The target is a PqqD family protein from an unclassified Sphingomonas.

Target sequence: MNDMTLDDGSMIARNEALVAAQVGDQAMLMDLDSGAMFQLNRTGARIWELVETPCTLADLIAALERGFPGGGDTLRDDVVAFVAQMRETGLLEISA

Starting binder, a nanobody numbered sequentially along its chain: QVQLVESGGGLVQAGGSLRLSCAASGSISNFYEMGWYRQAPGKQRELVAVIDDGGSTKYADSVEGRSTISSDNAKNTVYLQLSSLKPEDTAVYYCNARGRPPSGFVLLFSYWGQGTQVTVSS

Structure prediction before any mutation:
Amino acid sequence: MNDMTLDDGSMIARNEALVAAQVGDQAMLMDLDSGAMFQLNRTGARIWELVETPCTLADLIAALERGFPGGGDTLRDDVVAFVAQMRETGLLEISA
Amino acid sequence: QVQLVESGGGLVQAGGSLRLSCAASGSISNFYEMGWYRQAPGKQRELVAVIDDGGSTKYADSVEGRSTISSDNAKNTVYLQLSSLKPEDTAVYYCNARGRPPSGFVLLFSYWGQGTQVTVSS
């Protein structure tokens, strides 16, 4: 059961057992263990770049707000949904 | 965590038939489309057949009339029946399932199986 709650202090890091490729301003990610594959748009690819080194959820959101002004109130919800799915599929690790 | 598990591949004579199965293991069943792709050595992966959650199907021209895709939604399983097999059908066959993207940052979210070899001898 995956019951870790995401909050501003949650530390987000890549799982190192995956294949990633940059295609233009997009990214393709595949987890070779599960077979999960994601094609990320420009914003998603930026998230992937930002978590090359571990960062908190708050820092990630702040960096995205600087890079993509006008994301509005939905940006945080979209980032949380994205990170949660990446954790569920094993592409990201989350810790307190 | 979801995994797609293919089975039913193998060696078969030209003119023969095979049935491939792909089952999704794990707790997630929100796929809106499942299907089969294949890749012969040195070639690009190509669509074979897909079926959506409403039962609509699409087939590649190369297998139209010789293949049938079906699903058992209760088991999260999709089947591909191949008949009148030709040596040109020799390939690794991959199951694919498309899920609903988790956020607006994702253009495509899917799972791929590890593949099952189909070899058609003349």
């Amino acid at each position: 059961m995956n019951d870790m709650t995401l909050d501003d202090g949650s530390m987000i890091a890549r799982n190192e057992a995956l294949v990633a490729a940059q295609v233009g301003d997009q990214a393709m990610l595949m987890d070779l263990d599960s077979g999960a594959m994601f094609q990320l748009n420009r914003t998603g690819a930026r998230i992937w770049e930002l978590v090359e080194t571990p960062c908190t959820l708050a820092d990630l959101i702040a960096a995205l707000e600087r890079g993509f002004p006008g994301g509005g109130d939905t940006l945080r919800d979209d980032v949380v949904a994205f990170v949660a799915q990446m954790r569920e599929t094993g592409l990201l690790e989350i810790s307190a | 965590q979801v995994q797609l598990v293919e089975s039913g591949g193998g060696l078969v004579q030209a003119g023969g038939s095979l049935r491939l199965s792909c089952a999704a293991s794990g707790s997630i069943s929100n796929f809106y489309e499942m299907g089969w792709y294949r890749q012969a050595p040195g070639k690009q992966r190509e669509l074979v057949a897909v079926i959506d959650d409403g039962g609509s199907t699409k087939y590649a021209d190369s297998v139209e009339g010789r293949s049938t895709i079906s699903s058992d939604n209760a088991k999260n399983t999709v089947y591909l029946q191949l008949s009148s097999l030709k040596p040109e059908d020799t390939a690794v066959y991959y199951c694919n399932a498309r899920g609903r993207p988790p956020s607006g940052f994702v253009l495509l979210f899917s799972y791929w199986g590890q593949g099952t070899q189909v070899t058609v001898s003349s």

Every structure and binding outcome here is computed rather than measured.

Round 1. What would you expect from the binder mutations Phe109→Leu and Ser110→Asn?

Result: Expect much weaker predicted binding. In the binder's CDR3 loop, Phe109 rests against target Phe38 and Thr89, while Ser110 pairs backbones with target Met37. The variant cannot be placed reliably, and neither mutation can be singled out.

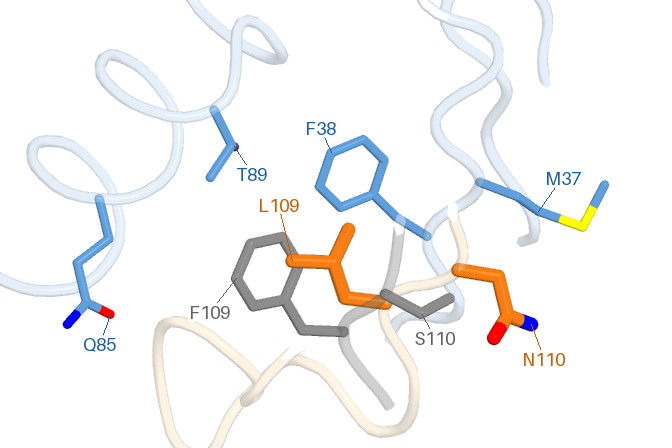
Phe109→Leu and Ser110→Asn near target Met37, Phe38 and Thr89, with old side chains gray, new ones orange and target residues blue. The close-ups each come from a single predicted structure, whose polar contacts are dashed; the text goes by what most predictions agree on, which may be fewer bonds.

Round 2. Would Phe105→Tyr with Phe109→Ile be a gain or a loss?

Result: A large predicted loss. Tyr105 keeps phenylalanine's contacts, including target Ile47, Val79 and Phe82, though its hydroxyl may suit these greasy surroundings poorly. Ile109 loses target Thr89, and the intervening binder residues also shed contacts.

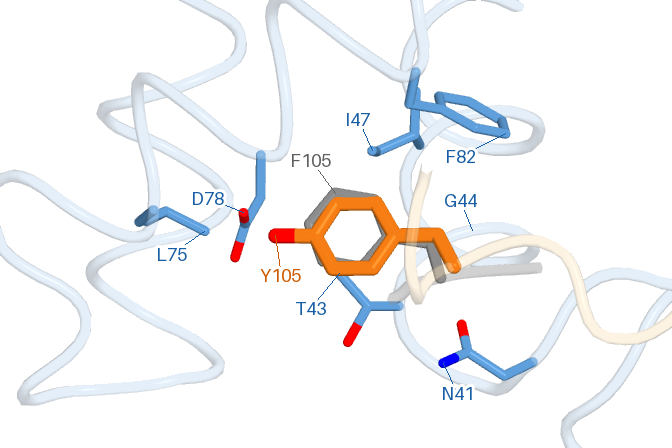
Phe105→Tyr near target Thr43, Ile47 and Phe82.

Round 3. How would you describe the impact of Phe109→Asp with Tyr111→Gly?

Result: Strongly negative in the prediction. Both rings disappear, one from target Phe38 and Thr89, the other from target Ala36. No dependable complex emerges, plausibly because a charge and a glycine cannot replace that hydrophobic cover.

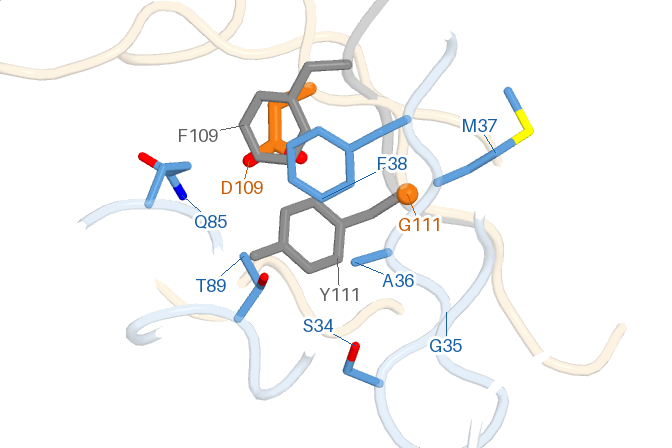
Phe109→Asp and Tyr111→Gly, overlaid on the parent's pose near target Ala36, Phe38 and Thr89.

Round 4. Does binding rise after Ser103→Leu and Tyr111→Trp?

Result: No, predicted binding falls sharply. Ser103 lies against target Phe82 and Tyr111 against target Ala36. Larger side chains may crowd these spots, but the variant's placement is too uncertain to tell.

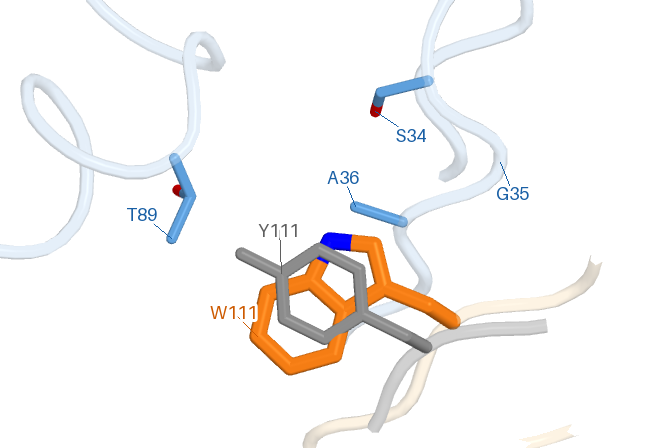
Tyr111→Trp near target Gly35, Ala36 and Thr89.

Round 5. What would you expect from Pro101→Arg with Leu108→Ile?

Result: Expect stronger predicted binding, and this becomes the parent sequence. Pro101 has no lasting contact, whereas arginine's long, polar-tipped side chain lies along target Phe82 and Gln85 and hydrogen-bonds to Gln85. Ile108 keeps the backbone bond to target Gln39, with its packing moving from Met37 to Gln39.

The binder also resettles. Its Ile28 reaches target Glu88 and its Leu107 reaches target Phe38, while its Pro102 and Ser103 give up contacts. Credit cannot be divided between the mutations.

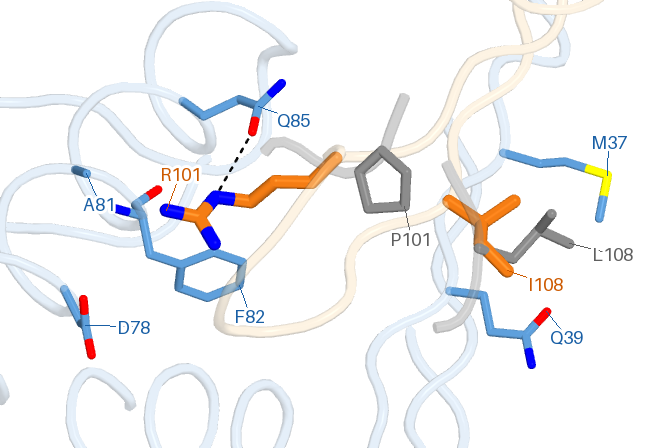
Pro101→Arg and Leu108→Ile near target Met37, Gln39, Phe82 and Gln85.

Round 6. Would Gly104→Phe with Val106→Glu be a gain or a loss?

Result: A predicted gain, and both mutations join the parent sequence. Gly104 has no stable contact in the parent. Phe104 sets a ring against target Thr43 and Phe68, and its backbone hydrogen-bonds to Asn41 and Thr43. Glu106 touches target Asn41, as valine does, and adds backbone hydrogen bonds to it. Together these seem to outweigh the loss of binder Arg101's hydrogen bond.

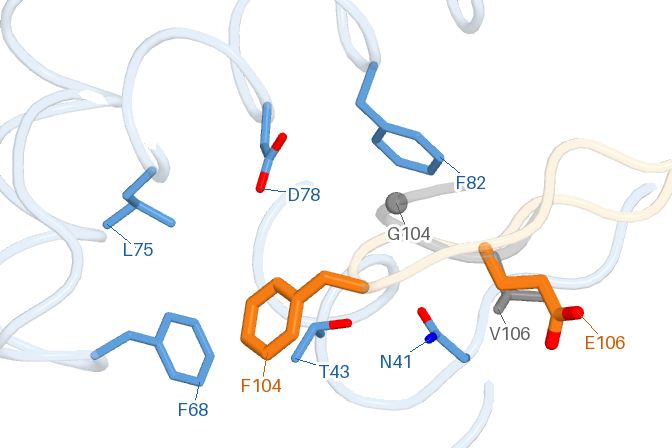
Gly104→Phe and Val106→Glu near target Asn41, Thr43 and Phe68.

Round 7. How would you describe the impact of Arg101→Asn with Leu107→Lys?

Result: Strongly negative, as modelled, with no trustworthy placement. Leu107 now nestles among target Phe38, Leu40, Phe82, Thr89 and Leu91, where burying a charge would probably be costly. Asparagine also lacks arginine's reach toward target Phe82 and Gln85.

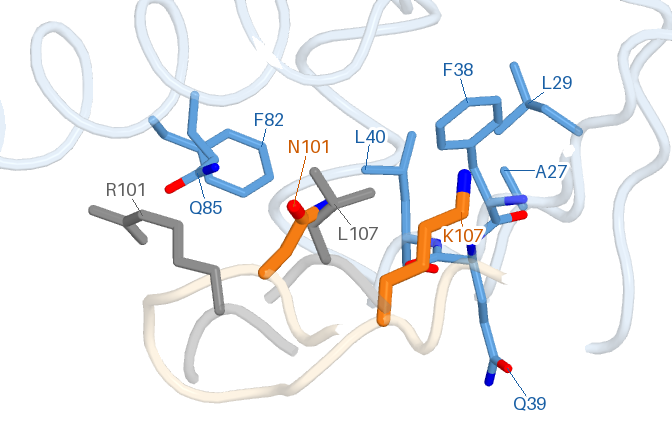
Arg101→Asn and Leu107→Lys, overlaid on the parent's pose near target Phe38, Leu40, Phe82 and Gln85.

Round 8. Does binding rise after Asn30→Ser and Asp53→Ser?

Result: No, predicted binding stays about flat, and the parent is kept. Asn30 in CDR1 only grazes target Gln85, Asp53 in CDR2 has no regular partner, and neither serine engages. Binder Ile28 loses target Glu88 at little apparent cost.

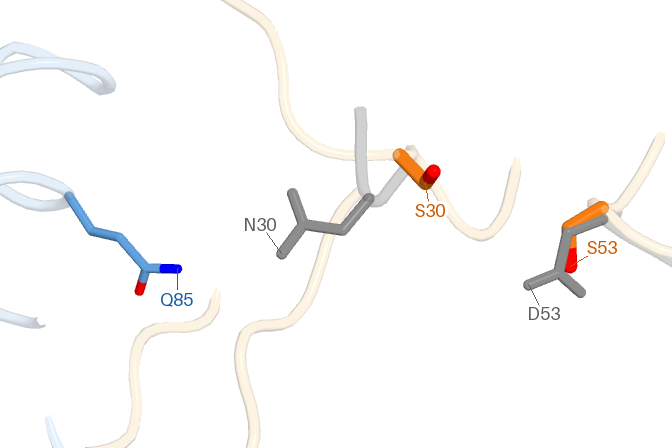
Asn30→Ser and Asp53→Ser, shown with target Gln85.

Round 9. What would you expect from Phe104→Leu with Ile108→Phe?

Result: Expect weaker predicted binding. The backbone bonds at both positions survive, but Leu104 misses target Phe68 and Phe108 no longer packs against target Gln39. Binder Leu107 also loses target Leu91. Side-chain fit appears to matter, even though binder Arg101 regains its hydrogen bond.

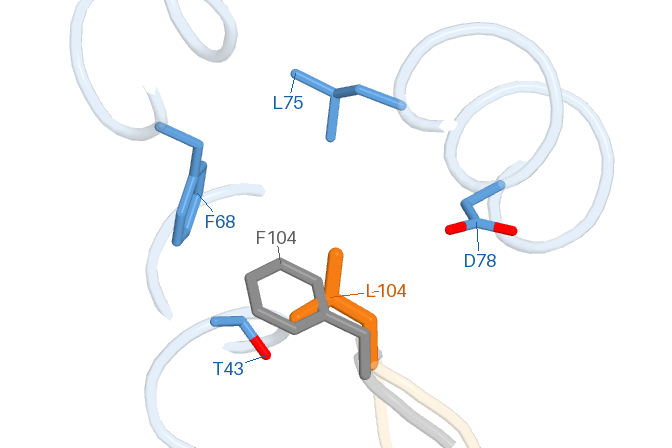
Phe104→Leu near target Thr43, Phe68 and Leu75.

Round 10. Would Ile108→Ser with Phe109→Ser be a gain or a loss?

Result: A predicted loss. Ser108 retains only the backbone bond to target Gln39, and Ser109 touches target Phe38 but not Thr89. The serines probably cover too little surface. Binder Arg101 and Leu107 also leave target Phe82, and new contacts elsewhere do not compensate.

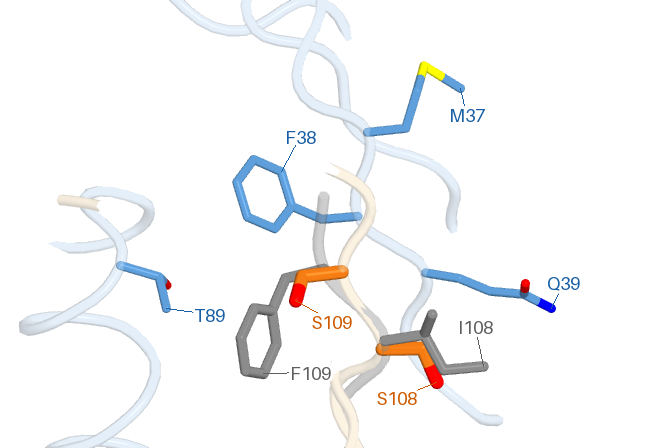
Ile108→Ser and Phe109→Ser near target Phe38, Gln39 and Thr89.

Round 11. How would you describe the impact of Asn30→Ser with Pro102→Arg?

Result: Negligible in the prediction, so the parent stays. Position 30 again gives up only a glancing touch on target Gln85. Neither proline nor arginine at 102 holds on to the target, which likely explains the tolerance.

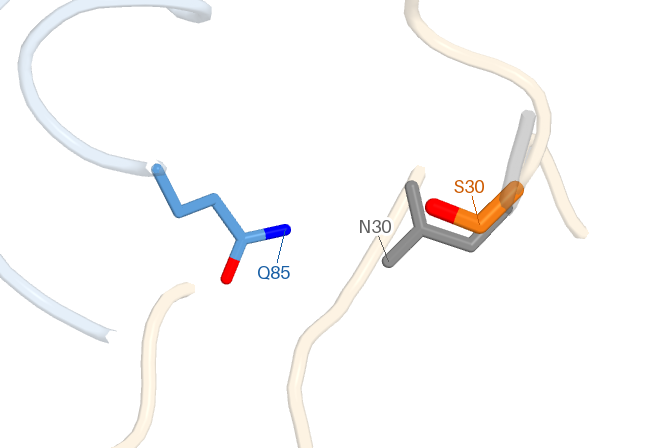
Asn30→Ser near target Gln85.

Round 12. Does binding rise after Ser103→Glu and Leu107→Phe?

Result: No, predicted binding falls steeply. Glu103, like serine, only brushes target Asn41. Phe107 keeps most of leucine's partners but trades target Leu91 for Gln85, while binder Phe109 and Trp112 lose contacts. The ring may be too bulky to seat properly, though the new charge could also contribute.

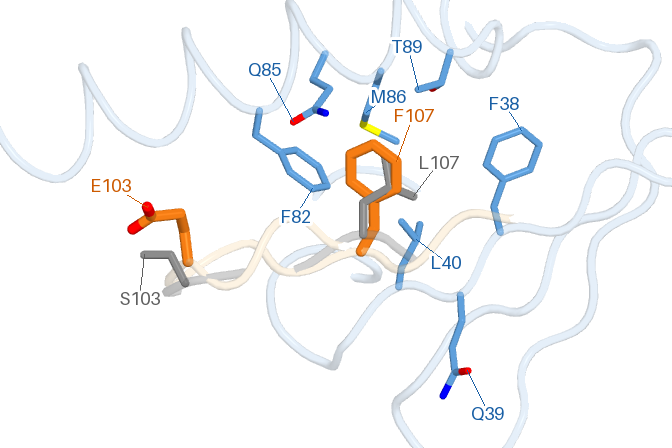
Ser103→Glu and Leu107→Phe, shown with target Phe38, Leu40, Phe82 and Gln85.

Round 13. What would you expect from Phe104→Asp with Ser110→Val?

Result: Expect weaker predicted binding. Asp104 keeps the backbone bonds but loses the packing against target Thr43 and Phe68, and it brings a negative charge close to target Asp78. Val110 preserves the backbone pairing with target Met37, so position 104 is the likelier cause.

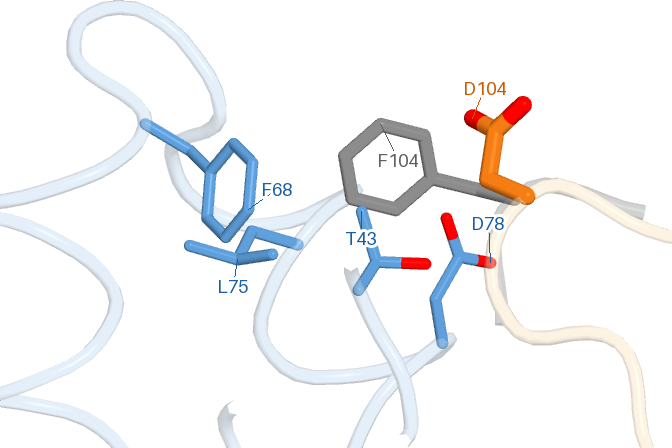
Phe104→Asp near target Thr43, Phe68 and Asp78.

Round 14. Would Ile28→Leu with Leu107→Gly be a gain or a loss?

Result: A large predicted loss, with no credible binding arrangement. Glycine leaves nothing to fill the hydrophobic hollow around target Phe38, Leu40 and Leu91. The CDR1 mutation may also disturb Ile28's contact with target Glu88 and Thr89.

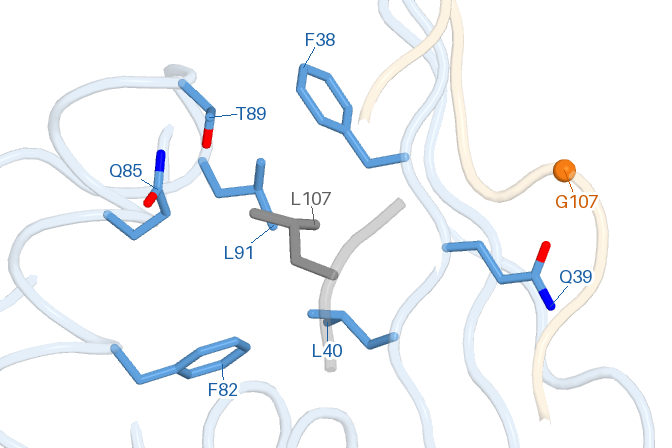
Leu107→Gly, overlaid on the parent's pose near target Phe38, Leu40, Phe82 and Leu91.

Round 15. How would you describe the impact of Ile28→Leu with Arg101→Lys?

Result: Negative, as modelled. Leu28 lets go of target Glu88 and Thr89, and neighbouring binder Ser27 loses its hydrogen bond to Glu88. Lys101 still touches target Gln85 but not Phe82. Both mutations preserve the general chemistry, which suggests that shape matters at one or both sites.

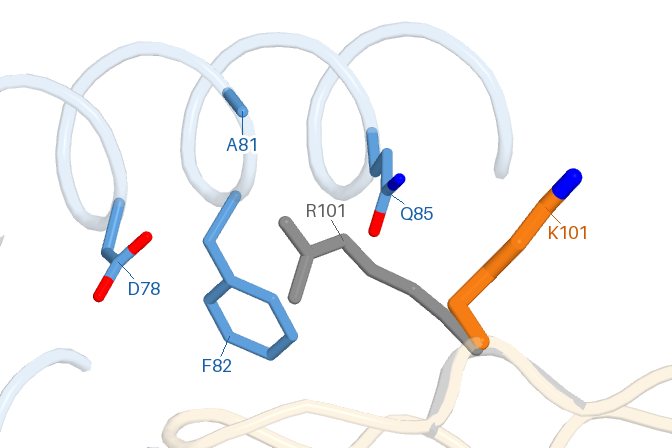
Arg101→Lys near target Asp78, Phe82 and Gln85.

Round 16. Does binding rise after Phe105→Tyr and Leu107→Ser?

Result: No, predicted binding drops greatly, and the binder finds no convincing position. Phe105 sits among target Ile47, Leu75, Val79 and Phe82, and Leu107 has similarly greasy partners. Each mutation puts a hydroxyl into these surroundings, and serine probably leaves a gap as well.

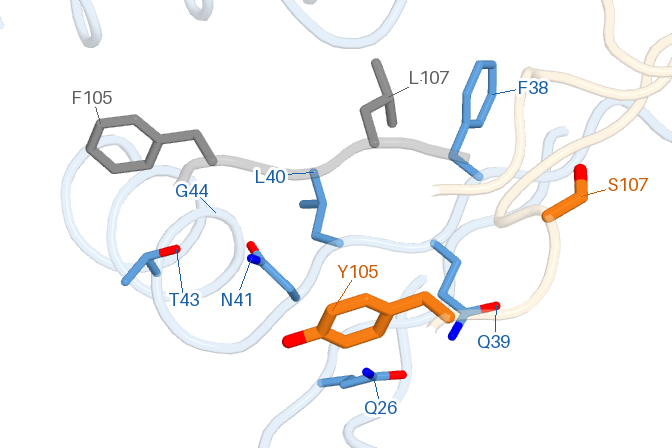
Phe105→Tyr and Leu107→Ser, overlaid on the parent's pose near target Phe38, Leu40, Thr43 and Gly44.

The best design comes from round 6 and carries Pro101→Arg, Gly104→Phe, Val106→Glu and Leu108→Ile. It is predicted to bind far better than the starting nanobody, with a confidently modelled interface.

Final sequence: QVQLVESGGGLVQAGGSLRLSCAASGSISNFYEMGWYRQAPGKQRELVAVIDDGGSTKYADSVEGRSTISSDNAKNTVYLQLSSLKPEDTAVYYCNARGRRPSFFELIFSYWGQGTQVTVSS

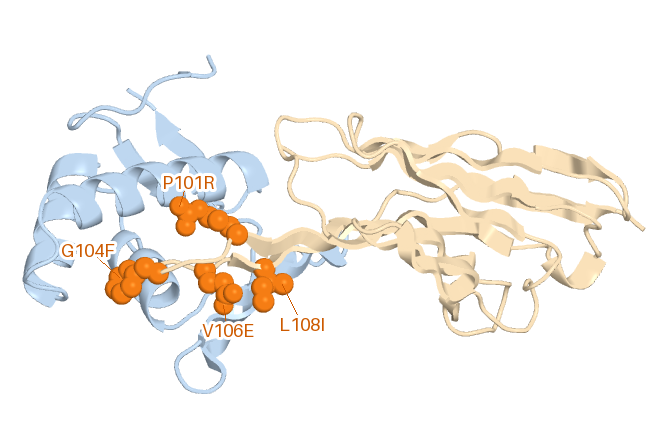
The final complex, with the target pale blue, the binder pale orange and side chains that differ from the start as orange spheres.

Because the mutations come in pairs, preferences at single positions are inferences. The predictions favor a CDR3 that bonds through its backbone at 106, 108 and 110 to target Asn41, Gln39 and Met37, while supplying well-fitted hydrophobic side chains. On the binder, that means Phe105 between the target's helices, Leu107 in the hollow by target Leu40 and Leu91, and Phe104 against target Phe68. Ile108 lies along target Gln39, and the rings of Phe109 and Tyr111 cover target Phe38 and Thr89.

At the edges, the predictions favor binder Arg101 reaching target Phe82 and Gln85, and binder Ser27 and Ile28 beside target Glu88. Binder positions 30, 53 and 102 tolerate the changes tried. Avoid charged, tiny or bulkier residues at 107, a hydroxyl at 105, an acid at 104 near target Asp78, and removal of the ring at 109.